Substitutions in an antibody against a zinc ribbon protein

An aspartate in a loop stood out at this site, because every heavy-chain complementarity-determining region (CDR) of the starting antibody reached it. It belonged to the target, a putative zinc ribbon domain-containing protein from Enterobacterales. All structures and binding changes here were computed, and none was measured.

Target sequence: MSQHEQFCQACGMPMSAPDAHSASDKYCAYCSDSNGNLKPWEEAVSGLANFLDSWQKVGPEEAQKRAKRYLTAMPAWAHKADE

Starting antibody Fv: VH: EVQLVESGGGLVQPGGSLRLSCAASGFTLSEFGMNWVRQAPGKGLEWVGEISSMAPFGTTHYAESVKGRFTISRDDSKNSLYLQMNSLKTEDTAVYYCARRPVLSDSSDNEEYYRNPWGQGTTVTVSS VL: DIVMTQTPLSLSVTPGQPASISCKSSQSFDDEKKLRFLNWVLQKPGQSPQRLIYELSNRASGVPDRFSGSGSGTDFTLKISRVEAEDVGVYYCMQNLGPLTFGQGTKLEIK

Predicted complex (target, then binder):
Amino acid sequence: MSQHEQFCQACGMPMSAPDAHSASDKYCAYCSDSNGNLKPWEEAVSGLANFLDSWQKVGPEEAQKRAKRYLTAMPAWAHKADE
Amino acid sequence: EVQLVESGGGLVQPGGSLRLSCAASGFTLSEFGMNWVRQAPGKGLEWVGEISSMAPFGTTHYAESVKGRFTISRDDSKNSLYLQMNSLKTEDTAVYYCARRPVLSDSSDNEEYYRNPWGQGTTVTVSS
Amino acid sequence: DIVMTQTPLSLSVTPGQPASISCKSSQSFDDEKKLRFLNWVLQKPGQSPQRLIYELSNRASGVPDRFSGSGSGTDFTLKISRVEAEDVGVYYCMQNLGPLTFGQGTKLEIK
């Protein structure tokens, strides 16, 4: 019986990754606080934007727009697409 | 053999900049979360910041005392971690270590996954 | 951030005698999942830190069985049943449930 793969509902990180373990079954260590609660939206956007700009080099404003587009595709942040 | 080696430390004046490097060997750095930890002379260990593995992307988080001044990055082609330190203060004087984020013991049958290596450290002195 | 508070900060022990170091967290580790993120690190004189205890009570490779970790909630203990000269150094409790935080360290010395 194969085990289904689970993904962080906030960022898409495989929950099987070595550094993904957290207090939450839904969110990885990088997307949740020490109680397993989802981190604030602005913090998630900032972290992803910094990563995107490190290699895409589009500048902070465009990197933030791209980060928001990625994150709103995730279950935890889908509601942000309507805001 | 799994090894982490820090370099780039030195003497710098307040307001200056330094870039620290951490070269990893014996494991693929991008598969793990990584941390910078520092130790001021005669003091305890203080977390500086982290960068996640690349699954699916690397994100960073910083201690409040360094936020906005320090930037962590990774170069997978060189299997290396970096700490860019700007606007340095005398309070930043410390030995800087890179360390792999601890993983849970049932994550893999590979014993390398249970190791939590620390580097030897590189010394940063900020003084006029 | 989770604040880790160690007591005592300094400990002087006659060889062969037991030692006990306490660590208190600002946040409760109130289930078995959270307890797996409680660790102890040893820094011997002139050396880099090294892993001592992981996942609350497991000894790292090469750590003698005279070392034991335990605890629950906010209270954690590292015990050394018989202190030896090689045990000198600074002991830190550490958590990685959130961003890494460390206790202040407990310096163990031989009397």

Numbering ran sequentially along each chain rather than by an antibody scheme, making that aspartate D19. Heavy-chain F57 lay against the target's helical residues L48, F51 and Y70, while the light chain met loops around target S22 and S34. Each round altered the baseline, the best design so far.

Round 1 combined heavy-chain S53Q/M54L with light-chain K34Q. In CDR-H2, S53 had hydrogen-bonded to target D19 and M54 had rested on target F51, while K34 in CDR-L1 had grazed target A23, S34 and N35. Predicted affinity fell sharply. No reliable pose emerged. Glutamine may have fitted poorly beside the aspartate, but the substitutions could not be separated.

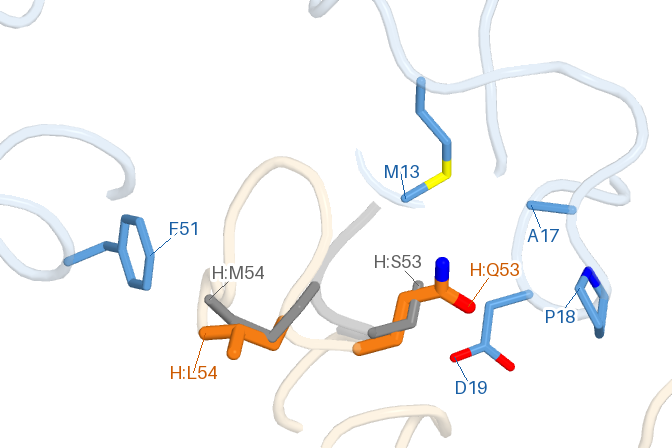
Heavy-chain S53Q/M54L near target D19 and F51, with old side chains gray, new ones orange and target residues blue. Dashes in these pictures mark polar contacts in a single prediction; the text counts only contacts that most of the models share.

Round 2 made heavy-chain T59Y in CDR-H2, where threonine had only brushed target Y30, G47 and L48. Of the two designs, the variant was the better predicted binder, and it became the baseline. Tyrosine settled against target C11 and Y30, and heavy-chain F32 gained contact with target P18. The larger ring probably covered surface that threonine could scarcely reach.

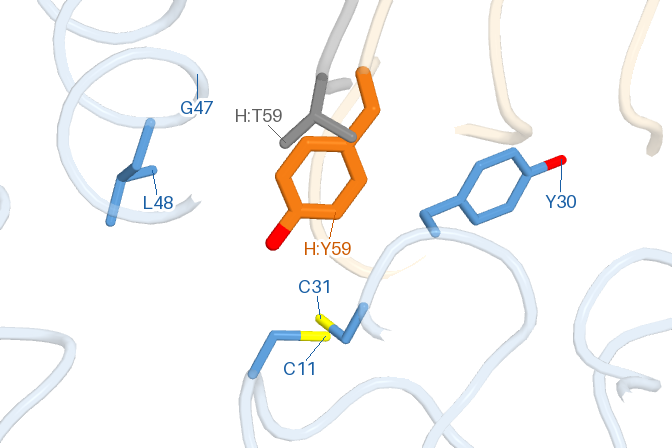
Heavy-chain T59Y beside target C11, Y30 and L48.

Round 3 tried heavy-chain P56D, replacing a CDR-H2 proline that had sat against target G12 and M13. Predicted binding moved downward, and the baseline stayed. Aspartate touched target M13 and Y30, while heavy-chain Y59 lost its contact with that tyrosine. In these surroundings, exchanging a rigid ring for a charged group may have disturbed neighboring packing.

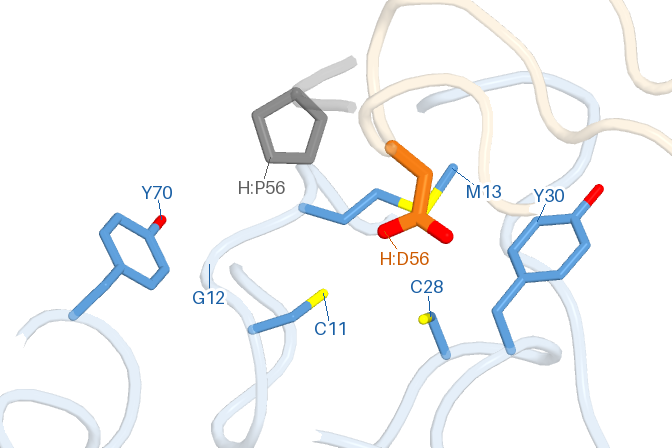
Heavy-chain P56D beside target G12, M13 and Y30.

Round 4 paired heavy-chain G58V with light-chain K33Y. The CDR-H2 glycine had hardly reached target F51. The CDR-L1 lysine had formed a salt bridge with target D25, hydrogen-bonded to the backbone of target S22 and S24, and touched target A23. When the pair was modeled, the complex was destabilized. Valine met target F51, but tyrosine only skimmed target H21 and S22, and nearby light-chain contacts also disappeared. Losing the lysine's charge and hydrogen bonds was a plausible cause, though it was not tested alone.

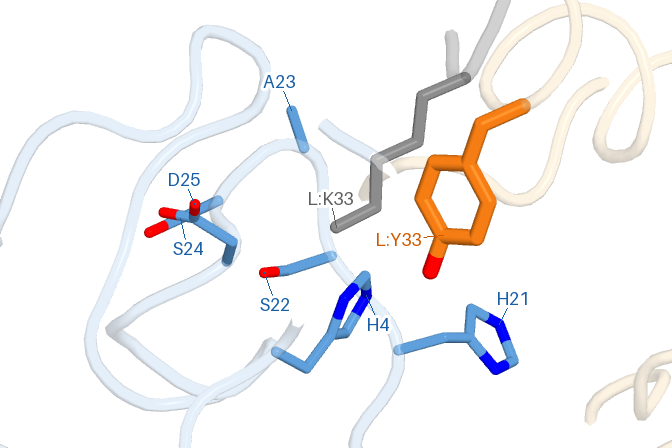
Light-chain K33Y near target S22, S24 and D25.

Round 5 joined heavy-chain S53Y/Y113M to light-chain Q27S. The serine had bonded to target D19, the CDR-H3 tyrosine had leaned on target P18, and the CDR-L1 glutamine had hydrogen-bonded to target S34 and N35. Computed affinity was greatly reduced. The pose was too uncertain to read, though disrupting hydrogen bonds on both chains could have explained the loss.

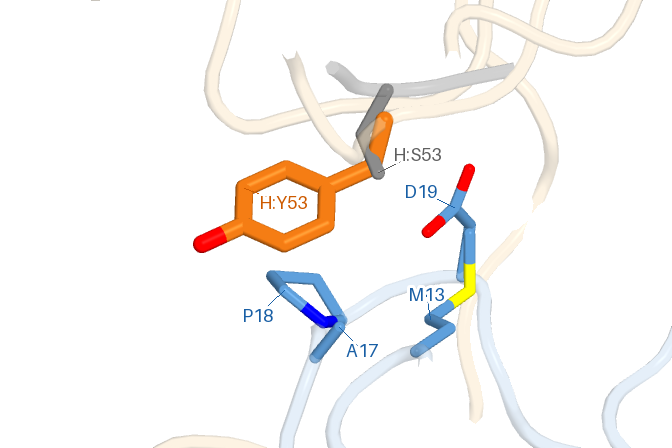
Heavy-chain S53Y near target P18 and D19.

Round 6 made light-chain L97I in CDR-L3, where leucine had contacted target A23 and S34. Between baseline and variant, the prediction favored the baseline. Isoleucine kept only target S34, light-chain Q27 lost its bond to that residue's backbone, and heavy-chain R101 no longer packed against target D19. Branching closer to the backbone apparently suited this spot less well, despite the unchanged size.

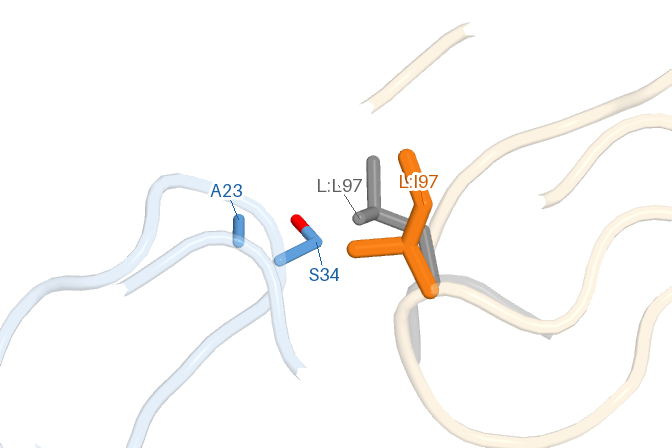
Light-chain L97I beside target A23 and S34.

Round 7 tested heavy-chain Y113M alone, removing the ring that had rested on target P18. Predicted binding showed no clear movement, so the baseline kept tyrosine. Methionine found no lasting contact, while heavy-chain Y59 picked up target L48. The ring seemed dispensable, which pointed to the other substitutions as the trouble in round 5.

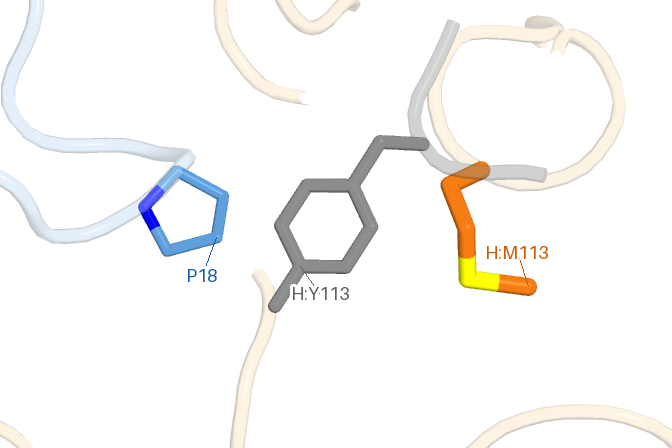
Heavy-chain Y113M beside target P18.

Round 8 introduced heavy-chain A55D in CDR-H2, where alanine had lightly touched target M13 and P14. The modeled complex became less stable. Aspartate pressed against target P14, and holding a carboxylate beside a nonpolar ring probably cost hydration without supplying a polar partner.

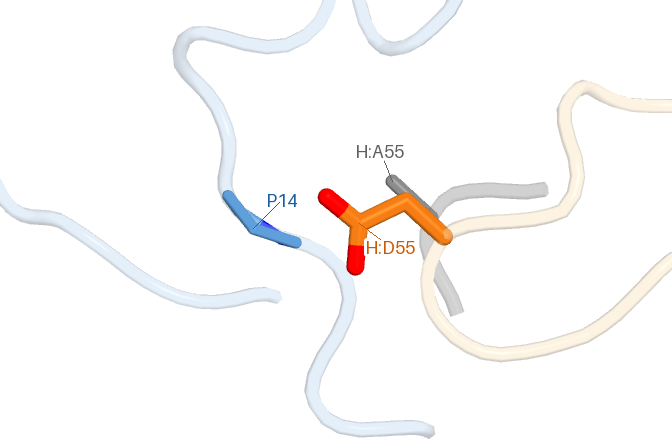
Heavy-chain A55D beside target P14.

Round 9 made heavy-chain P56E, again replacing the proline against target G12 and M13. Expected affinity dropped steeply. No dependable pose remained to explain why, although glutamate may have been harder to accommodate than the shorter aspartate.

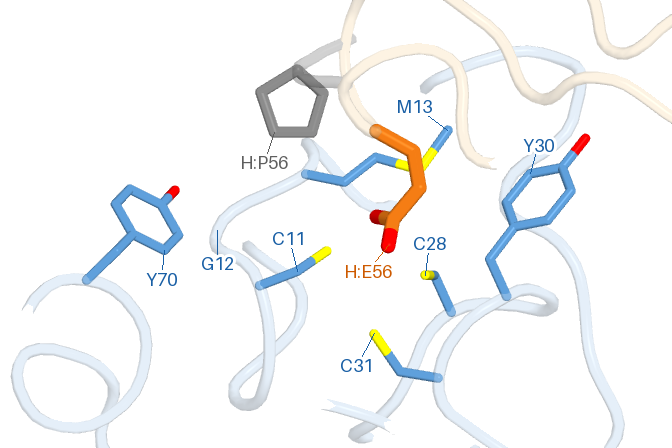
Heavy-chain P56E near target G12, M13 and Y30.

Round 10 combined heavy-chain Y59I/S107L with light-chain F37L. The tyrosine had covered target C11 and Y30, the CDR-H3 serine had grazed target H21, and the CDR-L1 phenylalanine had lain against target H21 and S22. Of the two designs, the baseline was predicted to bind better. Isoleucine kept the tyrosine's partners and added target G47, heavy-chain L107 reached target P18, and new heavy-chain hydrogen bonds appeared. However, light-chain L37 kept only target H21, and light-chain K33 lost its bonds to the target backbone. Those losses, or the removal of aromatic surface, perhaps outweighed the gains.

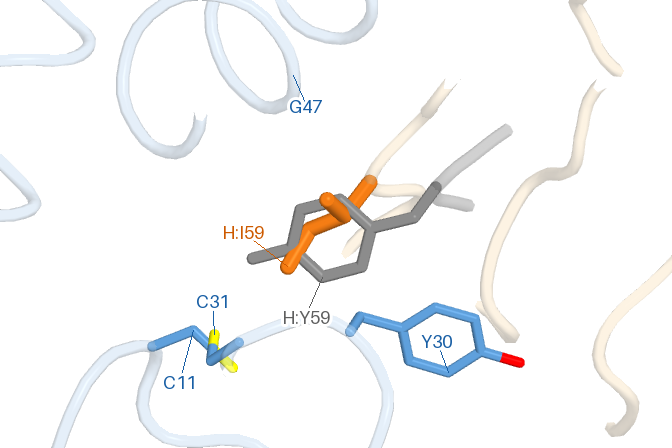
Heavy-chain Y59I beside target C11, Y30 and G47.

Round 11 tried heavy-chain P56Y at the proline adjoining target G12 and M13. Computed binding went sharply downward. Tyrosine spread across target M13, A17, A20, C28 and Y30 and bonded to the backbone of target P14, while heavy-chain R101 lost its packing against target D19. The contacts did not explain so large a fall, but the bulky ring may have strained the fit.

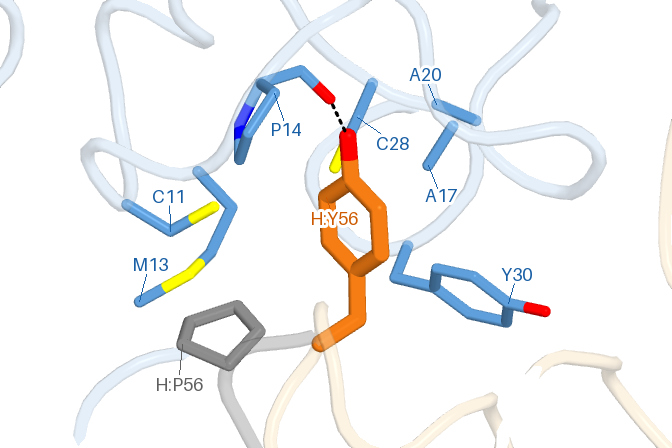
Heavy-chain P56Y near target M13, P14 and Y30, with the old binder laid onto the new pose.

Round 12 made heavy-chain G58M/L104F. The glycine had only brushed target F51, and the CDR-H3 leucine had rested on target H21. When these substitutions were modeled, the complex was stabilized, and both entered the baseline. Methionine packed against target F51 and phenylalanine stayed on target H21, although heavy-chain G33 lost its backbone bond to target D19. A flexible nonpolar chain against a ring, or one ring against another, could each have helped.

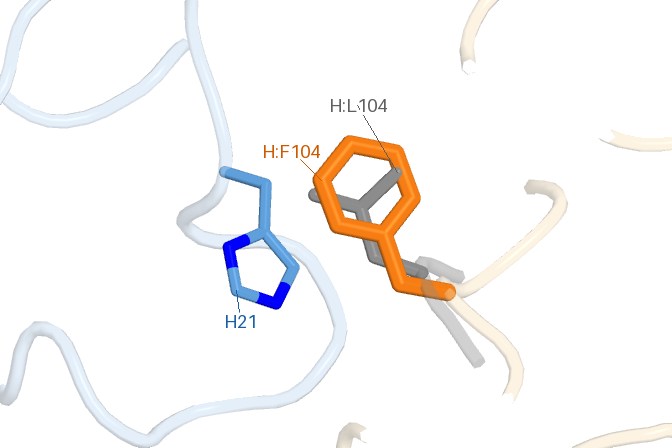
Heavy-chain L104F beside target H21.

Round 13 tested heavy-chain S53D alone, where serine had bonded to target D19 through both backbone and side chain. Predicted affinity was much reduced. No trustworthy pose resulted. Replacing a small hydrogen-bond donor probably broke the pairing, with repulsion between the aspartates as an added cost.

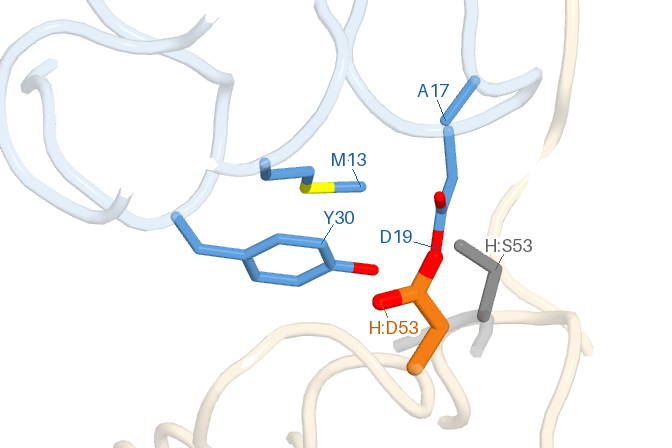
Heavy-chain S53D near target M13 and D19.

Round 14 brought together heavy-chain S53N/Y59V and light-chain Q27Y. The serine had held target D19, the tyrosine target C11 and Y30, and the glutamine target S34 and N35. The baseline was by far the better predicted binder. The variant could not be placed with confidence, perhaps because separate parts of the interface were disturbed at once.

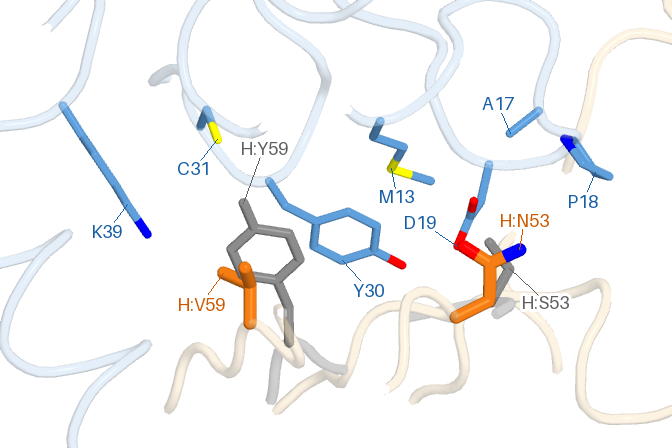
Heavy-chain S53N/Y59V near target D19 and Y30.

Round 15 made heavy-chain E50Y/S53G/M58L, all in CDR-H2. Glutamate had skimmed target Y30, serine had bonded to target D19, and methionine had lain on target F51. Modeled binding turned steeply downward. The pose was again uncertain. Glycine added no bulk, so the missing serine hydroxyl offered an explanation common to every substitution there, though the accompanying changes may also have mattered.

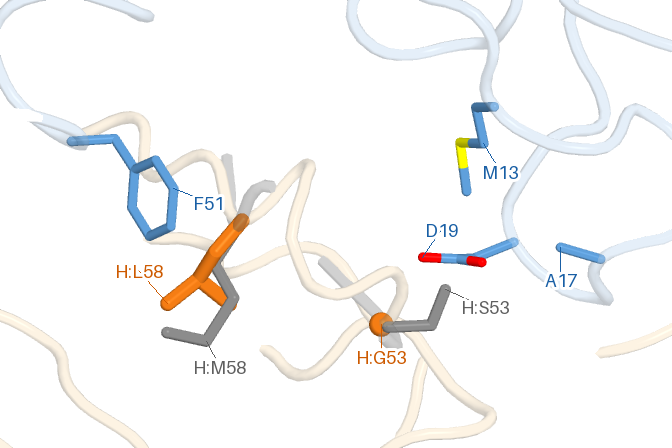
Heavy-chain S53G/M58L near target D19 and F51, with the variant laid onto the earlier design's pose.

Round 16 made heavy-chain P56D/R101K/R115K. The proline had contacted target C11, G12 and M13. In CDR-H3, R101 had rested against target D19, while R115 had lacked a steady target partner. In the model, the complex was stabilized, and all three substitutions were kept. Aspartate packed against target M13 and hydrogen-bonded to its backbone, heavy-chain K101 bonded to target Y30, and heavy-chain K115 made no lasting contact. Since P56D alone had lowered predicted binding in round 3, its effect may have depended on the lysines or the round 12 substitutions, or the lysines may simply have outweighed its cost.

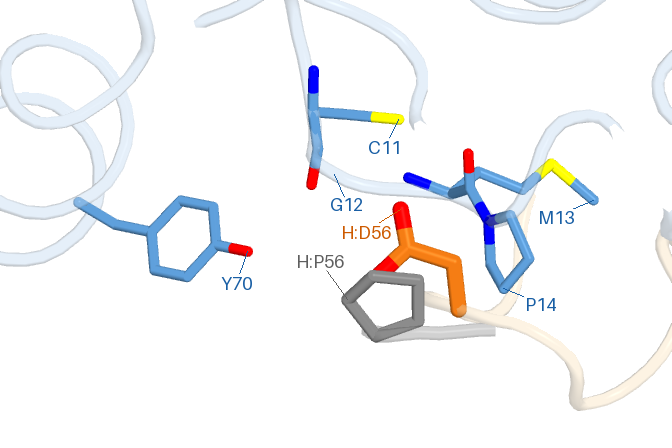
Heavy-chain P56D beside target G12, M13 and P14.

The best design overall carried heavy-chain P56D/G58M/T59Y/R101K/L104F/R115K and an unchanged light chain. It was predicted to bind far better than the start, with a confidently modeled interface.

Final antibody Fv: VH: EVQLVESGGGLVQPGGSLRLSCAASGFTLSEFGMNWVRQAPGKGLEWVGEISSMADFMYTHYAESVKGRFTISRDDSKNSLYLQMNSLKTEDTAVYYCARKPVFSDSSDNEEYYKNPWGQGTTVTVSS VL: DIVMTQTPLSLSVTPGQPASISCKSSQSFDDEKKLRFLNWVLQKPGQSPQRLIYELSNRASGVPDRFSGSGSGTDFTLKISRVEAEDVGVYYCMQNLGPLTFGQGTKLEIK

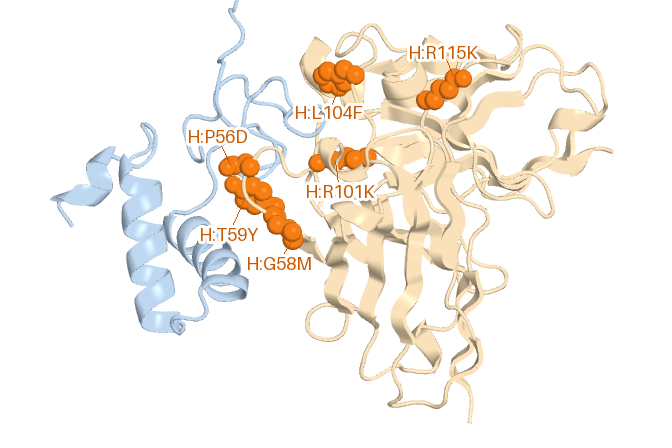
The whole final complex, with the target pale blue, the binder pale orange and side chains that differ from the start as orange spheres.

Taken together, the predictions favored keeping serine at heavy-chain position 53 as a small hydrogen-bond donor to target D19. Every design without it fared far worse, although only S53D was tested alone. They also favored aromatic and nonpolar coverage, with heavy-chain Y59 on target Y30 and, introduced together, heavy-chain M58 on target F51 and heavy-chain F104 on target H21. Heavy-chain F57 remained against the helical patch but was never varied.

On the light chain, the predictions favored leucine over isoleucine at position 97 and, less certainly, keeping K33 opposite target D25 and Q27 beside target S34 and N35. They disfavored aspartate at heavy-chain position 55 and glutamate or tyrosine at 56. The latter position suited a compact residue, either proline or, in the final combination with heavy-chain K101 and K115, an aspartate reaching the backbone of target M13.